# Edge Strand, Turn and Helix: A Minibinder on a Response Regulator

## The starting design and how it sat

The target was a response regulator transcription factor from Burkholderiaceae, possibly one domain of it. Proteins of this family commonly turn a sensed signal into a change in gene expression.

Target sequence: RWDDRRPLLGCGAVDFLVKPFTDHELIDAVNLALSLDAARRVRNDTHDELRQSFELLTRREREVLAYVVSGALNKQIASHLGLSLITIKQHRAAVMRKMNASSLADLVRKSEAIGVQLAT

The binder was a 72-residue minibinder.

Starting binder sequence: SPPTWTLQIFVEADGMPVASLSSDEEDPIIWGDDPDQLLRRVDENLVAHGLRLSAEDRRRMEAAVRALWAAR

Predicted structure:
Amino acid sequence: RWDDRRPLLGCGAVDFLVKPFTDHELIDAVNLALSLDAARRVRNDTHDELRQSFELLTRREREVLAYVVSGALNKQIASHLGLSLITIKQHRAAVMRKMNASSLADLVRKSEAIGVQLAT
Amino acid sequence: SPPTWTLQIFVEADGMPVASLSSDEEDPIIWGDDPDQLLRRVDENLVAHGLRLSAEDRRRMEAAVRALWAAR
């Protein structure tokens, strides 16, 4: 259906079905987790930097941010705003990038620091 | 039965590759400043949820991410 579809003009949207770890994969997962932990770096932005980042968001991106930090799933946001799921994912990706947020938890922390209003 | 998870590689409106990791209960968006950071963050999210890709799909994902990044 058109409302669930974005124009994919060779954009490379690719789906993968992921599976839970098997018992044999547990050792590999532990080694991967140790490797990922060793590479992790986290820096806190100042309040002024966070506010500057927030000002780069478009109006629609700010609406999406409010729903995201309220705990809404992407499909719920799409329903609330009358937009396609892929459009919400694109707005959310732009929000994450502009806010320099590495995770949902990081985005929430940054949004709280500058007083972002929650969606109803 | 356990929830089904889907990993999707897609592009932002400006052509930047990004990922989503979705189930009926969660759908985080994953981004990076370069293809290596994006791939690392995808791996981190998979591990955090107890998930894996097959070796073939991991190669396909990496190839897609790098090709999309090079095409920007």

All structures and outcomes here were computed by a prediction model, and real binding may differ.

The binder's first strand ran beside a target strand: binder L7 and I9 shared backbone hydrogen bonds with target F16 and V14. Binder F10 lay against target A13, I86, K89 and Q90, while binder E12 formed a salt bridge with target R97. Binder W31 covered the end of the same target helix, near M96 and N100. On the other side, binder R52 paired with target E25, and the binder's second helix rested on target F16.

At each step, one or more mutations were made in the parent, the best design so far. A variant became the new parent only if the model ranked it higher.

## The outer strand, the first strand and the arginine loop

The first step was E25I + D27H. A quick pass on this pair: it was predicted to hurt binding badly, and the parent stayed. Binder E25 had only grazed target L73, but D27, on the third strand, had hydrogen-bonded to target N74 and formed a salt bridge with target R92. The variant could not be placed with confidence, so its new contacts are unknown. Histidine's lack of a full negative charge to offer R92 may have contributed.

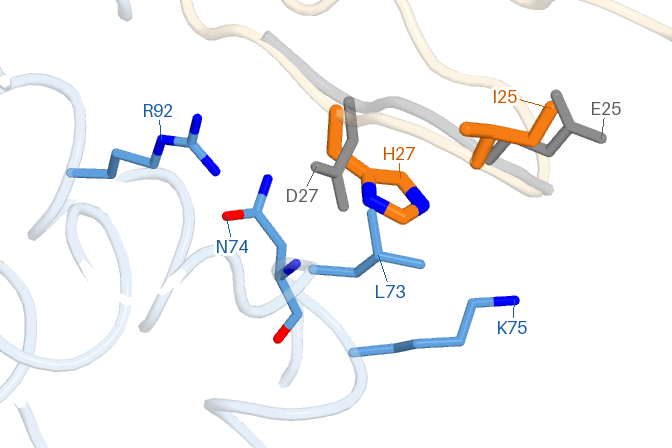
Binder mutations D27H and E25I near target L73, N74, K75 and R92, with the old side chains gray, the new ones orange and the target's residues blue. Throughout, dashed lines are the polar contacts of just the one model drawn; the text goes by what most predictions agree on, which may be fewer bonds.

The next step took the same parent and made Q8L + V11L + E12Y. The modelled interface with the target was plausibly much less stable afterwards, so nothing was carried forward. Binder Q8 had hydrogen-bonded to target D15 and K89, and E12 had paired with target R97. V11 had met target Q90 only through its backbone. No reliable placement came back for the variant. Swapping a polar and a charged side chain for leucine and tyrosine probably cost those partners, though the three changes were not separated.

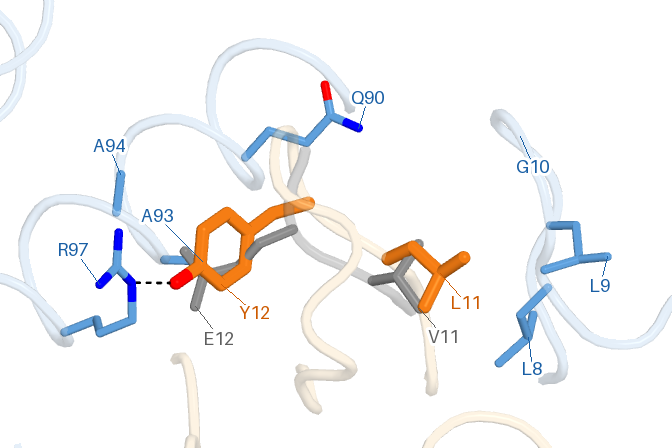
Binder mutations E12Y and V11L beside target Q90, A93, A94 and R97.

R40F + R52Y followed, and was predicted likely to disfavor complex formation strongly; the parent was kept. Binder R40 had no lasting contact with the target. R52, in the loop between the helices, had a salt bridge with target E25, lay against K19 and F21, and hydrogen-bonded to K19 backbone to backbone. The model was unsure where the variant sat. Tyrosine cannot supply the positive charge that E25 had faced, which is a plausible reason for the loss.

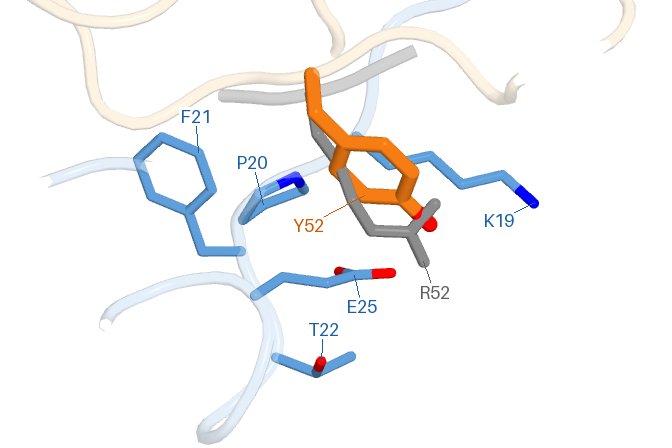
Binder mutation R52Y in the loop facing target K19, F21 and E25.

## The first strand, the turn and the second helix

E12D + D34T + R60M came next. Under this variant, interaction with the target was predicted to be strongly favoured, and it became the new parent. Binder D12 kept the salt bridge with target R97 and touched A94 as well as A93. M60, on the second helix, reached target W2 in addition to F16, which R60 had already touched. Position 34 had no steady contact before or after. Nearby, binder A13 gained a backbone hydrogen bond with target Q90. A shorter acid near R97 and an uncharged side chain near W2 may both have suited the site, but the step does not show which mutation mattered.

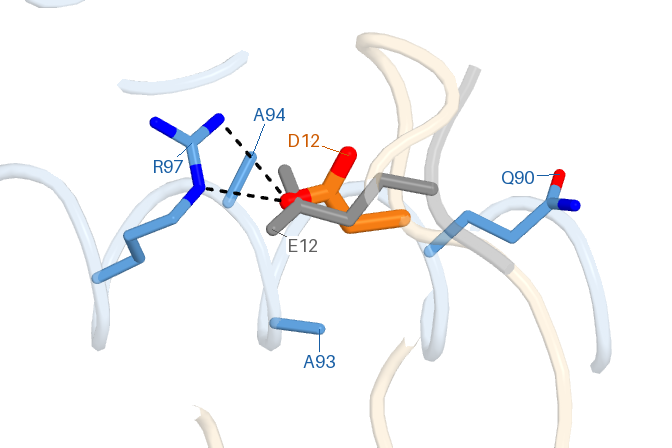
Binder mutation E12D next to target A93, A94 and R97.

From this parent, the next step made F10R + A13V + M16Q. A quick pass suggested severe harm to predicted binding, and the mutations were dropped. Binder F10 had lain against target A13, K89, Q90 and A93; A13, in the turn, had touched Q90 and H91; and M16 had rested on R97. The variant's pose was too uncertain to read. An arginine at position 10 would bring positive charge close to target K89, a likely but unisolated problem.

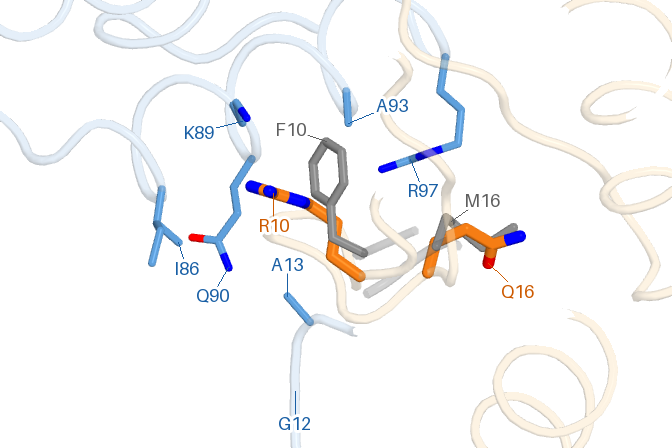
Binder mutations F10R and M16Q around target A13, K89, Q90 and R97.

L51P + M60F + M61L changed the loop and second helix. The interface with the target was predicted to be plausibly far less stable, and the parent remained. Yet most contacts survived: binder P51 still touched target V18, L61 still touched F16, and F60 kept W2 and F16 while adding R5. Binder R52 lost its packing against target K19. These contacts do not explain so large a predicted loss.

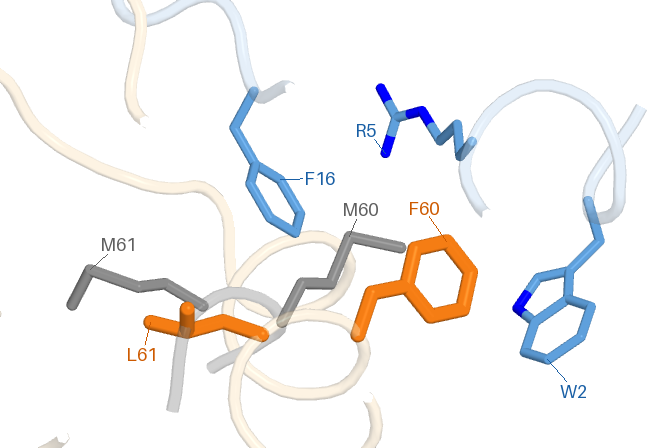
Binder mutations M60F and M61L against target W2, R5 and F16.

## Position 10, the turn and position 52

F10L + R52M was tried next, and was predicted likely to disfavor complex formation by a wide margin, so the parent stood. Binder L10 still touched target A13 and K89 but no longer Q90 or A93. M52 kept its backbone bond to target K19 and its packing, but lost the salt bridge with E25. The smaller side chain at 10 and the missing charge at 52 are both reasonable suspects.

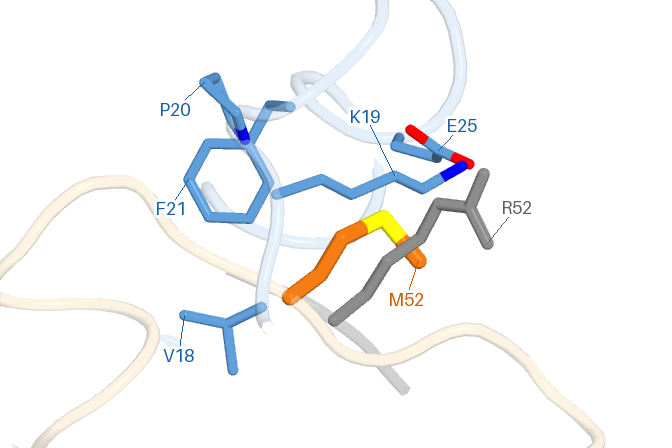
Binder mutation R52M near target K19, F21 and E25.

Next came D14N + M60L. Under this variant, interaction with the target was predicted to be strongly disfavoured, and the parent was retained. Binder D14, in the turn, had formed salt bridges with target R97 and K98, despite lying near the like-charged E61. N14 made no steady contact. L60 kept target F16 but exchanged W2 for R1. The loss of negative charge beside two basic residues probably mattered, though the change at 60 came with it.

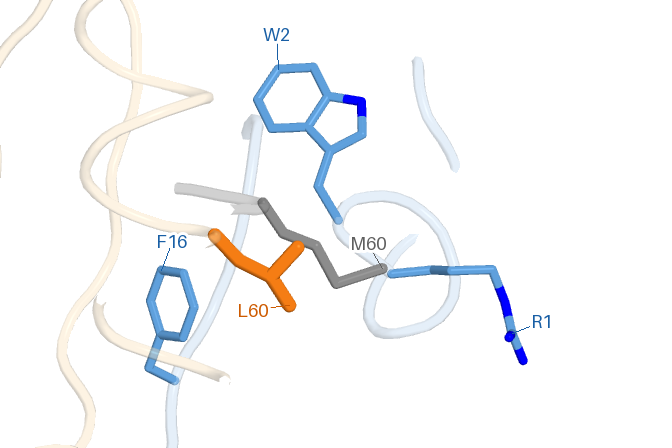
Binder mutation M60L near target R1, W2 and F16.

The next step combined F10Y + A13G + R52H. A quick pass again pointed to a large predicted loss of binding, and the parent was unchanged. Binder Y10 lost its contact with target Q90; G13 kept the backbone bond to Q90 but not the packing; H52 hydrogen-bonded to target E25 where arginine had formed a salt bridge. Weaker charge pairing at 52 may have contributed, but most contacts persisted, and they account only partly for the verdict.

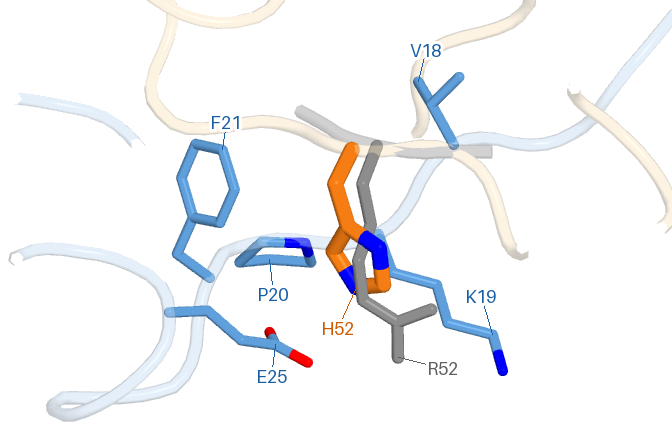
Binder mutation R52H facing target K19, F21 and E25.

D14K + L21F + A64V returned to the turn. The modelled interface was plausibly much less stable, and the mutations were not kept. Binder K14 had no steady contact with the target, whereas D14 had paired with R97 and K98. Binder F21 lost a marginal touch on target V18, while V64 gained packing on V14. Binder F10 and D12 also lost their contacts with target A93. Placing a positive charge near R97 and K98 is the likeliest source of trouble.

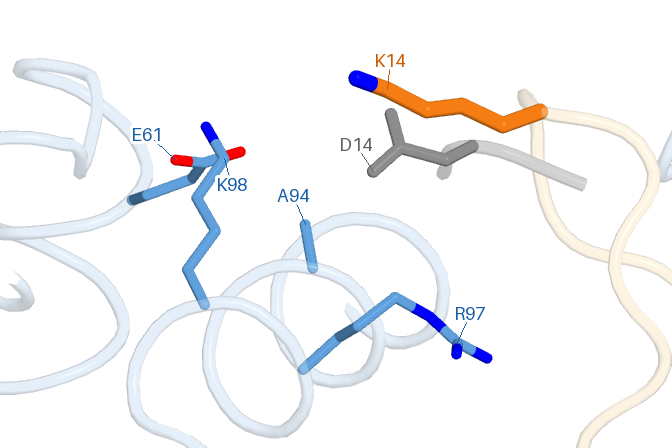
Binder mutation D14K near target E61, R97 and K98.

## The second helix, position 12 and the neighbouring loop

V11L + M60R was the next pair. It was predicted likely to leave complex formation about as it was, and the parent was kept. Binder L11 preserved the backbone hydrogen bond to target Q90, which a change of side chain need not disturb. R60 kept target F16 but gave up W2. Since this restored the original residue at 60 without clear cost, R60M may not have driven the earlier gain, although V11L could have masked a small loss.

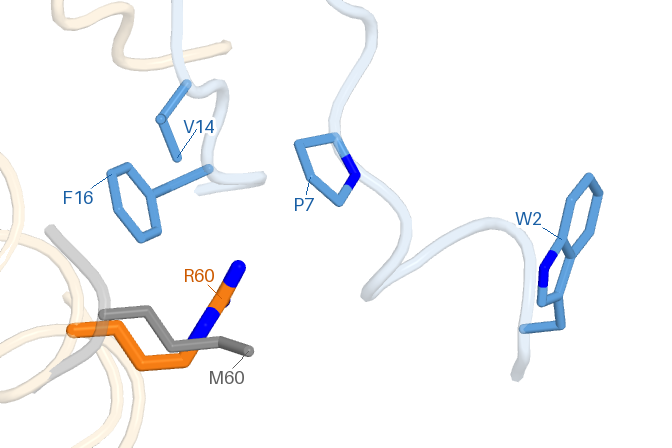
Binder mutation M60R beside target W2 and F16.

F10I + D12N + L51F followed. Under this variant, interaction with the target was predicted to be strongly disfavoured, and the parent held its place. Binder F10 had covered target K89, Q90 and A93, D12 had paired with R97, and L51 had rested on V18. No trustworthy pose emerged. Asparagine, being neutral, could not have kept the salt bridge with R97, and isoleucine lacks phenylalanine's ring; either may have contributed.

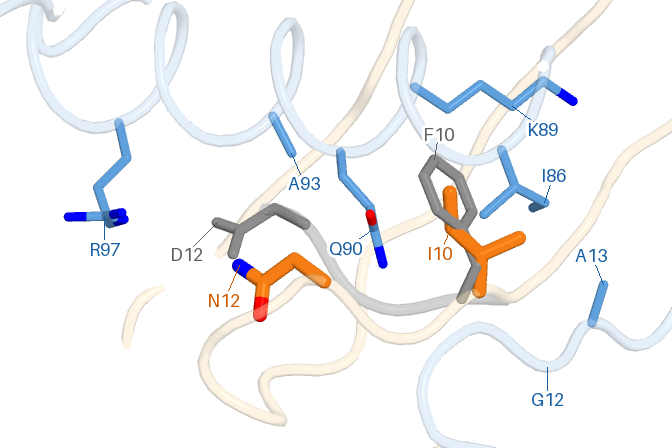
Binder mutations F10I and D12N near target K89, Q90, A93 and R97.

The next step was V11L + V47A. A quick pass found it roughly neutral for predicted binding, so the parent stayed. Binder L11 again kept its backbone bond to target Q90. V47, on the first helix, had packed against target A29 and A33; the smaller A47 only skimmed F21 and A29. That contact seems to have contributed little, unless V11L compensated.

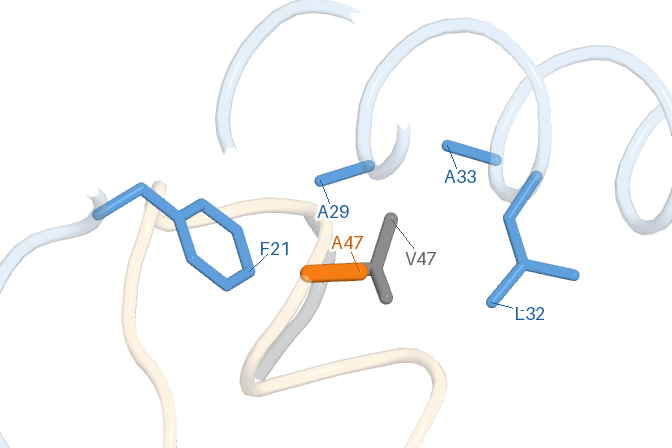
Binder mutation V47A by target F21, A29 and A33.

L51F + L53Y + D57Y altered the loop and the start of the second helix. The interface with the target was predicted to be plausibly less stable, a plain loss, and the parent was retained. Binder F51 gained target K19 and P20, but Y53 lost F16, and Y57 gave up the salt bridge that D57 had formed with R5. The binder's W5 also lost its backbone bonds with target V18. Losing the acid beside R5 is one plausible cause among several.

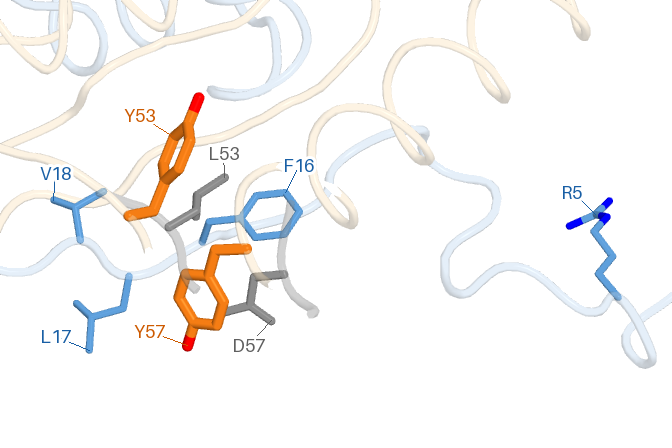
Binder mutations D57Y and L53Y near target R5, F16 and V18.

## The long target helix and the third strand

D12M + W31E + E44L was tested next, and was predicted likely to disfavor complex formation strongly; the parent remained. Binder D12 had paired with target R97. W31 had lain on M96, R97 and N100, with a side-chain hydrogen bond to the backbone of A101, and E44 had touched L36. The variant's position could not be settled. Methionine has no charge for R97, and glutamate lacks tryptophan's broad aromatic surface, so both changes are suspects.

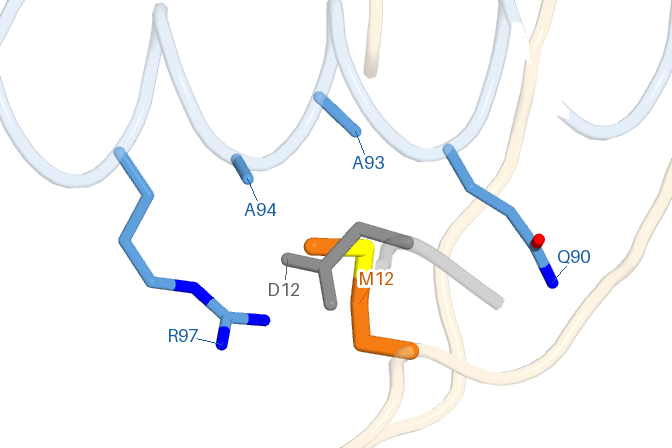
Binder mutation D12M next to target A93, A94 and R97.

Then came F10H + D27Q + L53M. Under this variant, interaction with the target was predicted to be strongly disfavoured, and none of it was carried forward. In this parent, binder D27 hydrogen-bonded to target N74 and formed a salt bridge with K89, while L53 packed on F16. Once more the model gave no dependable pose. Neutral glutamine could not maintain the charge pairing with K89, and the more polar histidine may have suited position 10 poorly.

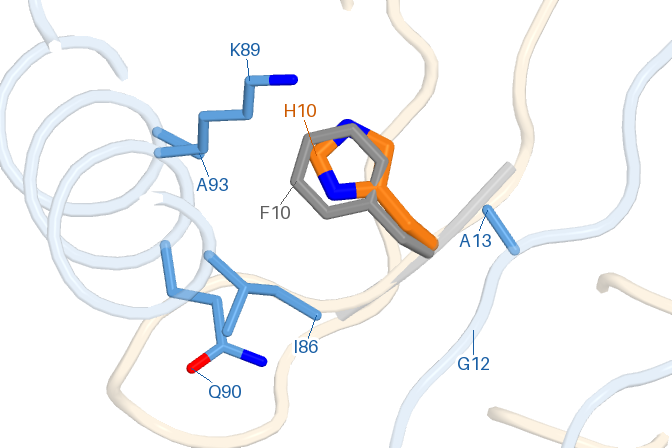
Binder mutation F10H around target A13, K89, Q90 and A93.

F10Y + E44R was the following pair. A quick pass judged it about neutral for predicted binding, and the parent was kept. Binder Y10 held all of F10's contacts and added target G12, plausibly because it kept the aromatic ring. R44 merely brushed target L36 and R40. Binder S20 lost a hydrogen bond to K89. The result suggests that F10Y was not the main fault in its earlier, losing combination.

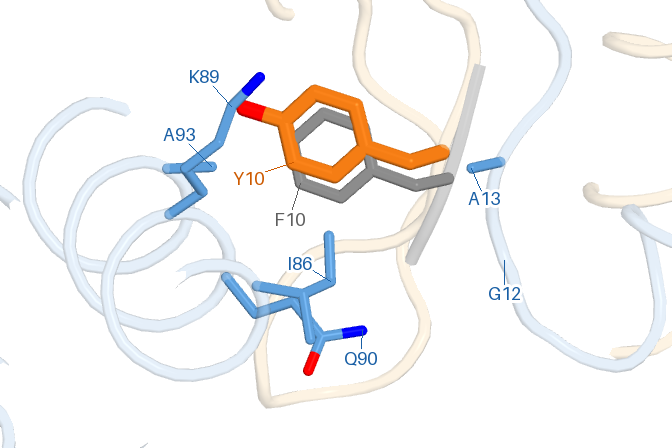
Binder mutation F10Y near target G12, K89, Q90 and A93.

The last step was V11L + P28N. The modelled interface was plausibly more stable, a plain improvement, and this variant replaced the parent. Binder L11 kept its backbone bond to target Q90, and position 28, on the third strand, had no steady contact before or after. Elsewhere, binder Q8 gained target A13, I9 gained F16 and F10 gained I86. V11L had been about neutral in two other pairs, so P28N may have helped, but the contacts do not show how.

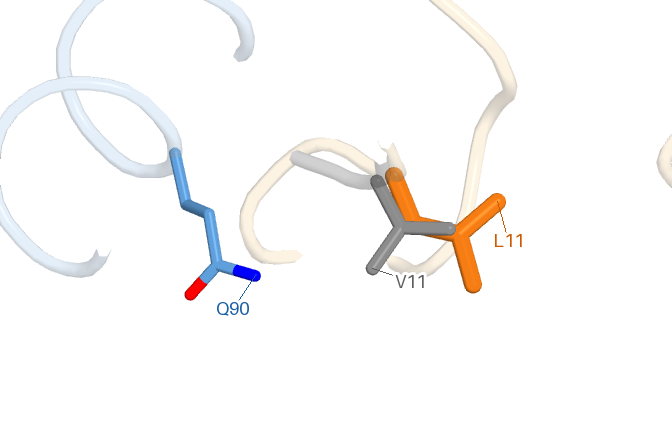
Binder mutation V11L beside target Q90.

## The final design

The best design carried V11L, E12D, P28N, D34T and R60M. Its interaction with the target was predicted to be far more favoured than the starting design's, with a confidently placed interface.

Final binder sequence: SPPTWTLQIFLDADGMPVASLSSDEEDNIIWGDTPDQLLRRVDENLVAHGLRLSAEDRRMMEAAVRALWAAR

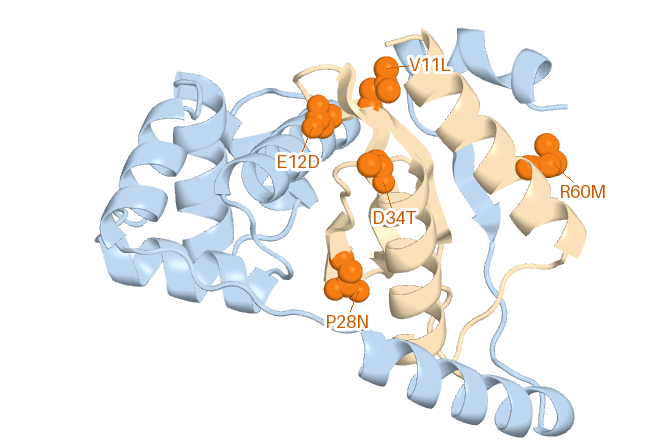
The whole final complex, with the target in pale blue, the binder in pale orange and the side chains that differ from the start as orange spheres.

## What this target wants from a binder

The predictions favor a binder strand beside target V14 and F16, with acids facing the basic end of the long target helix. At binder position 12, aspartate met R97 in the best design; asparagine, methionine and tyrosine all appeared in losing sets. Position 14 also favors aspartate, since neutral asparagine and basic lysine both lost its salt bridges. Position 27 seems to want an acid too, near N74 and K89. None of these replacements was tested alone.

Position 10 favors a large aromatic side chain over A13, K89, Q90 and A93. Phenylalanine served well and tyrosine was tolerated in one pair, while arginine, histidine, leucine and isoleucine occurred only in losing combinations. W31 is best kept as a broad aromatic surface over M96 and N100.

At position 52, arginine is the safest choice opposite E25: tyrosine, methionine and histidine all came with large predicted losses. The loop and helix around F16 favor modest hydrophobic side chains at 51, 53 and 61, and an acid at 57 near R5. Bulkier or proline substitutions there came in losing sets, but so did the gentler L53M and M61L, so blame is uncertain.

Other positions look more forgiving. Position 11 meets Q90 through its backbone and accepted leucine; 47 accepted alanine, and 60 accepted arginine as well as methionine, each alongside V11L. What the predictions advise against most clearly is removing acids near R97 and K98, adding positive charge there or beside K89, and giving up the positive charge opposite E25.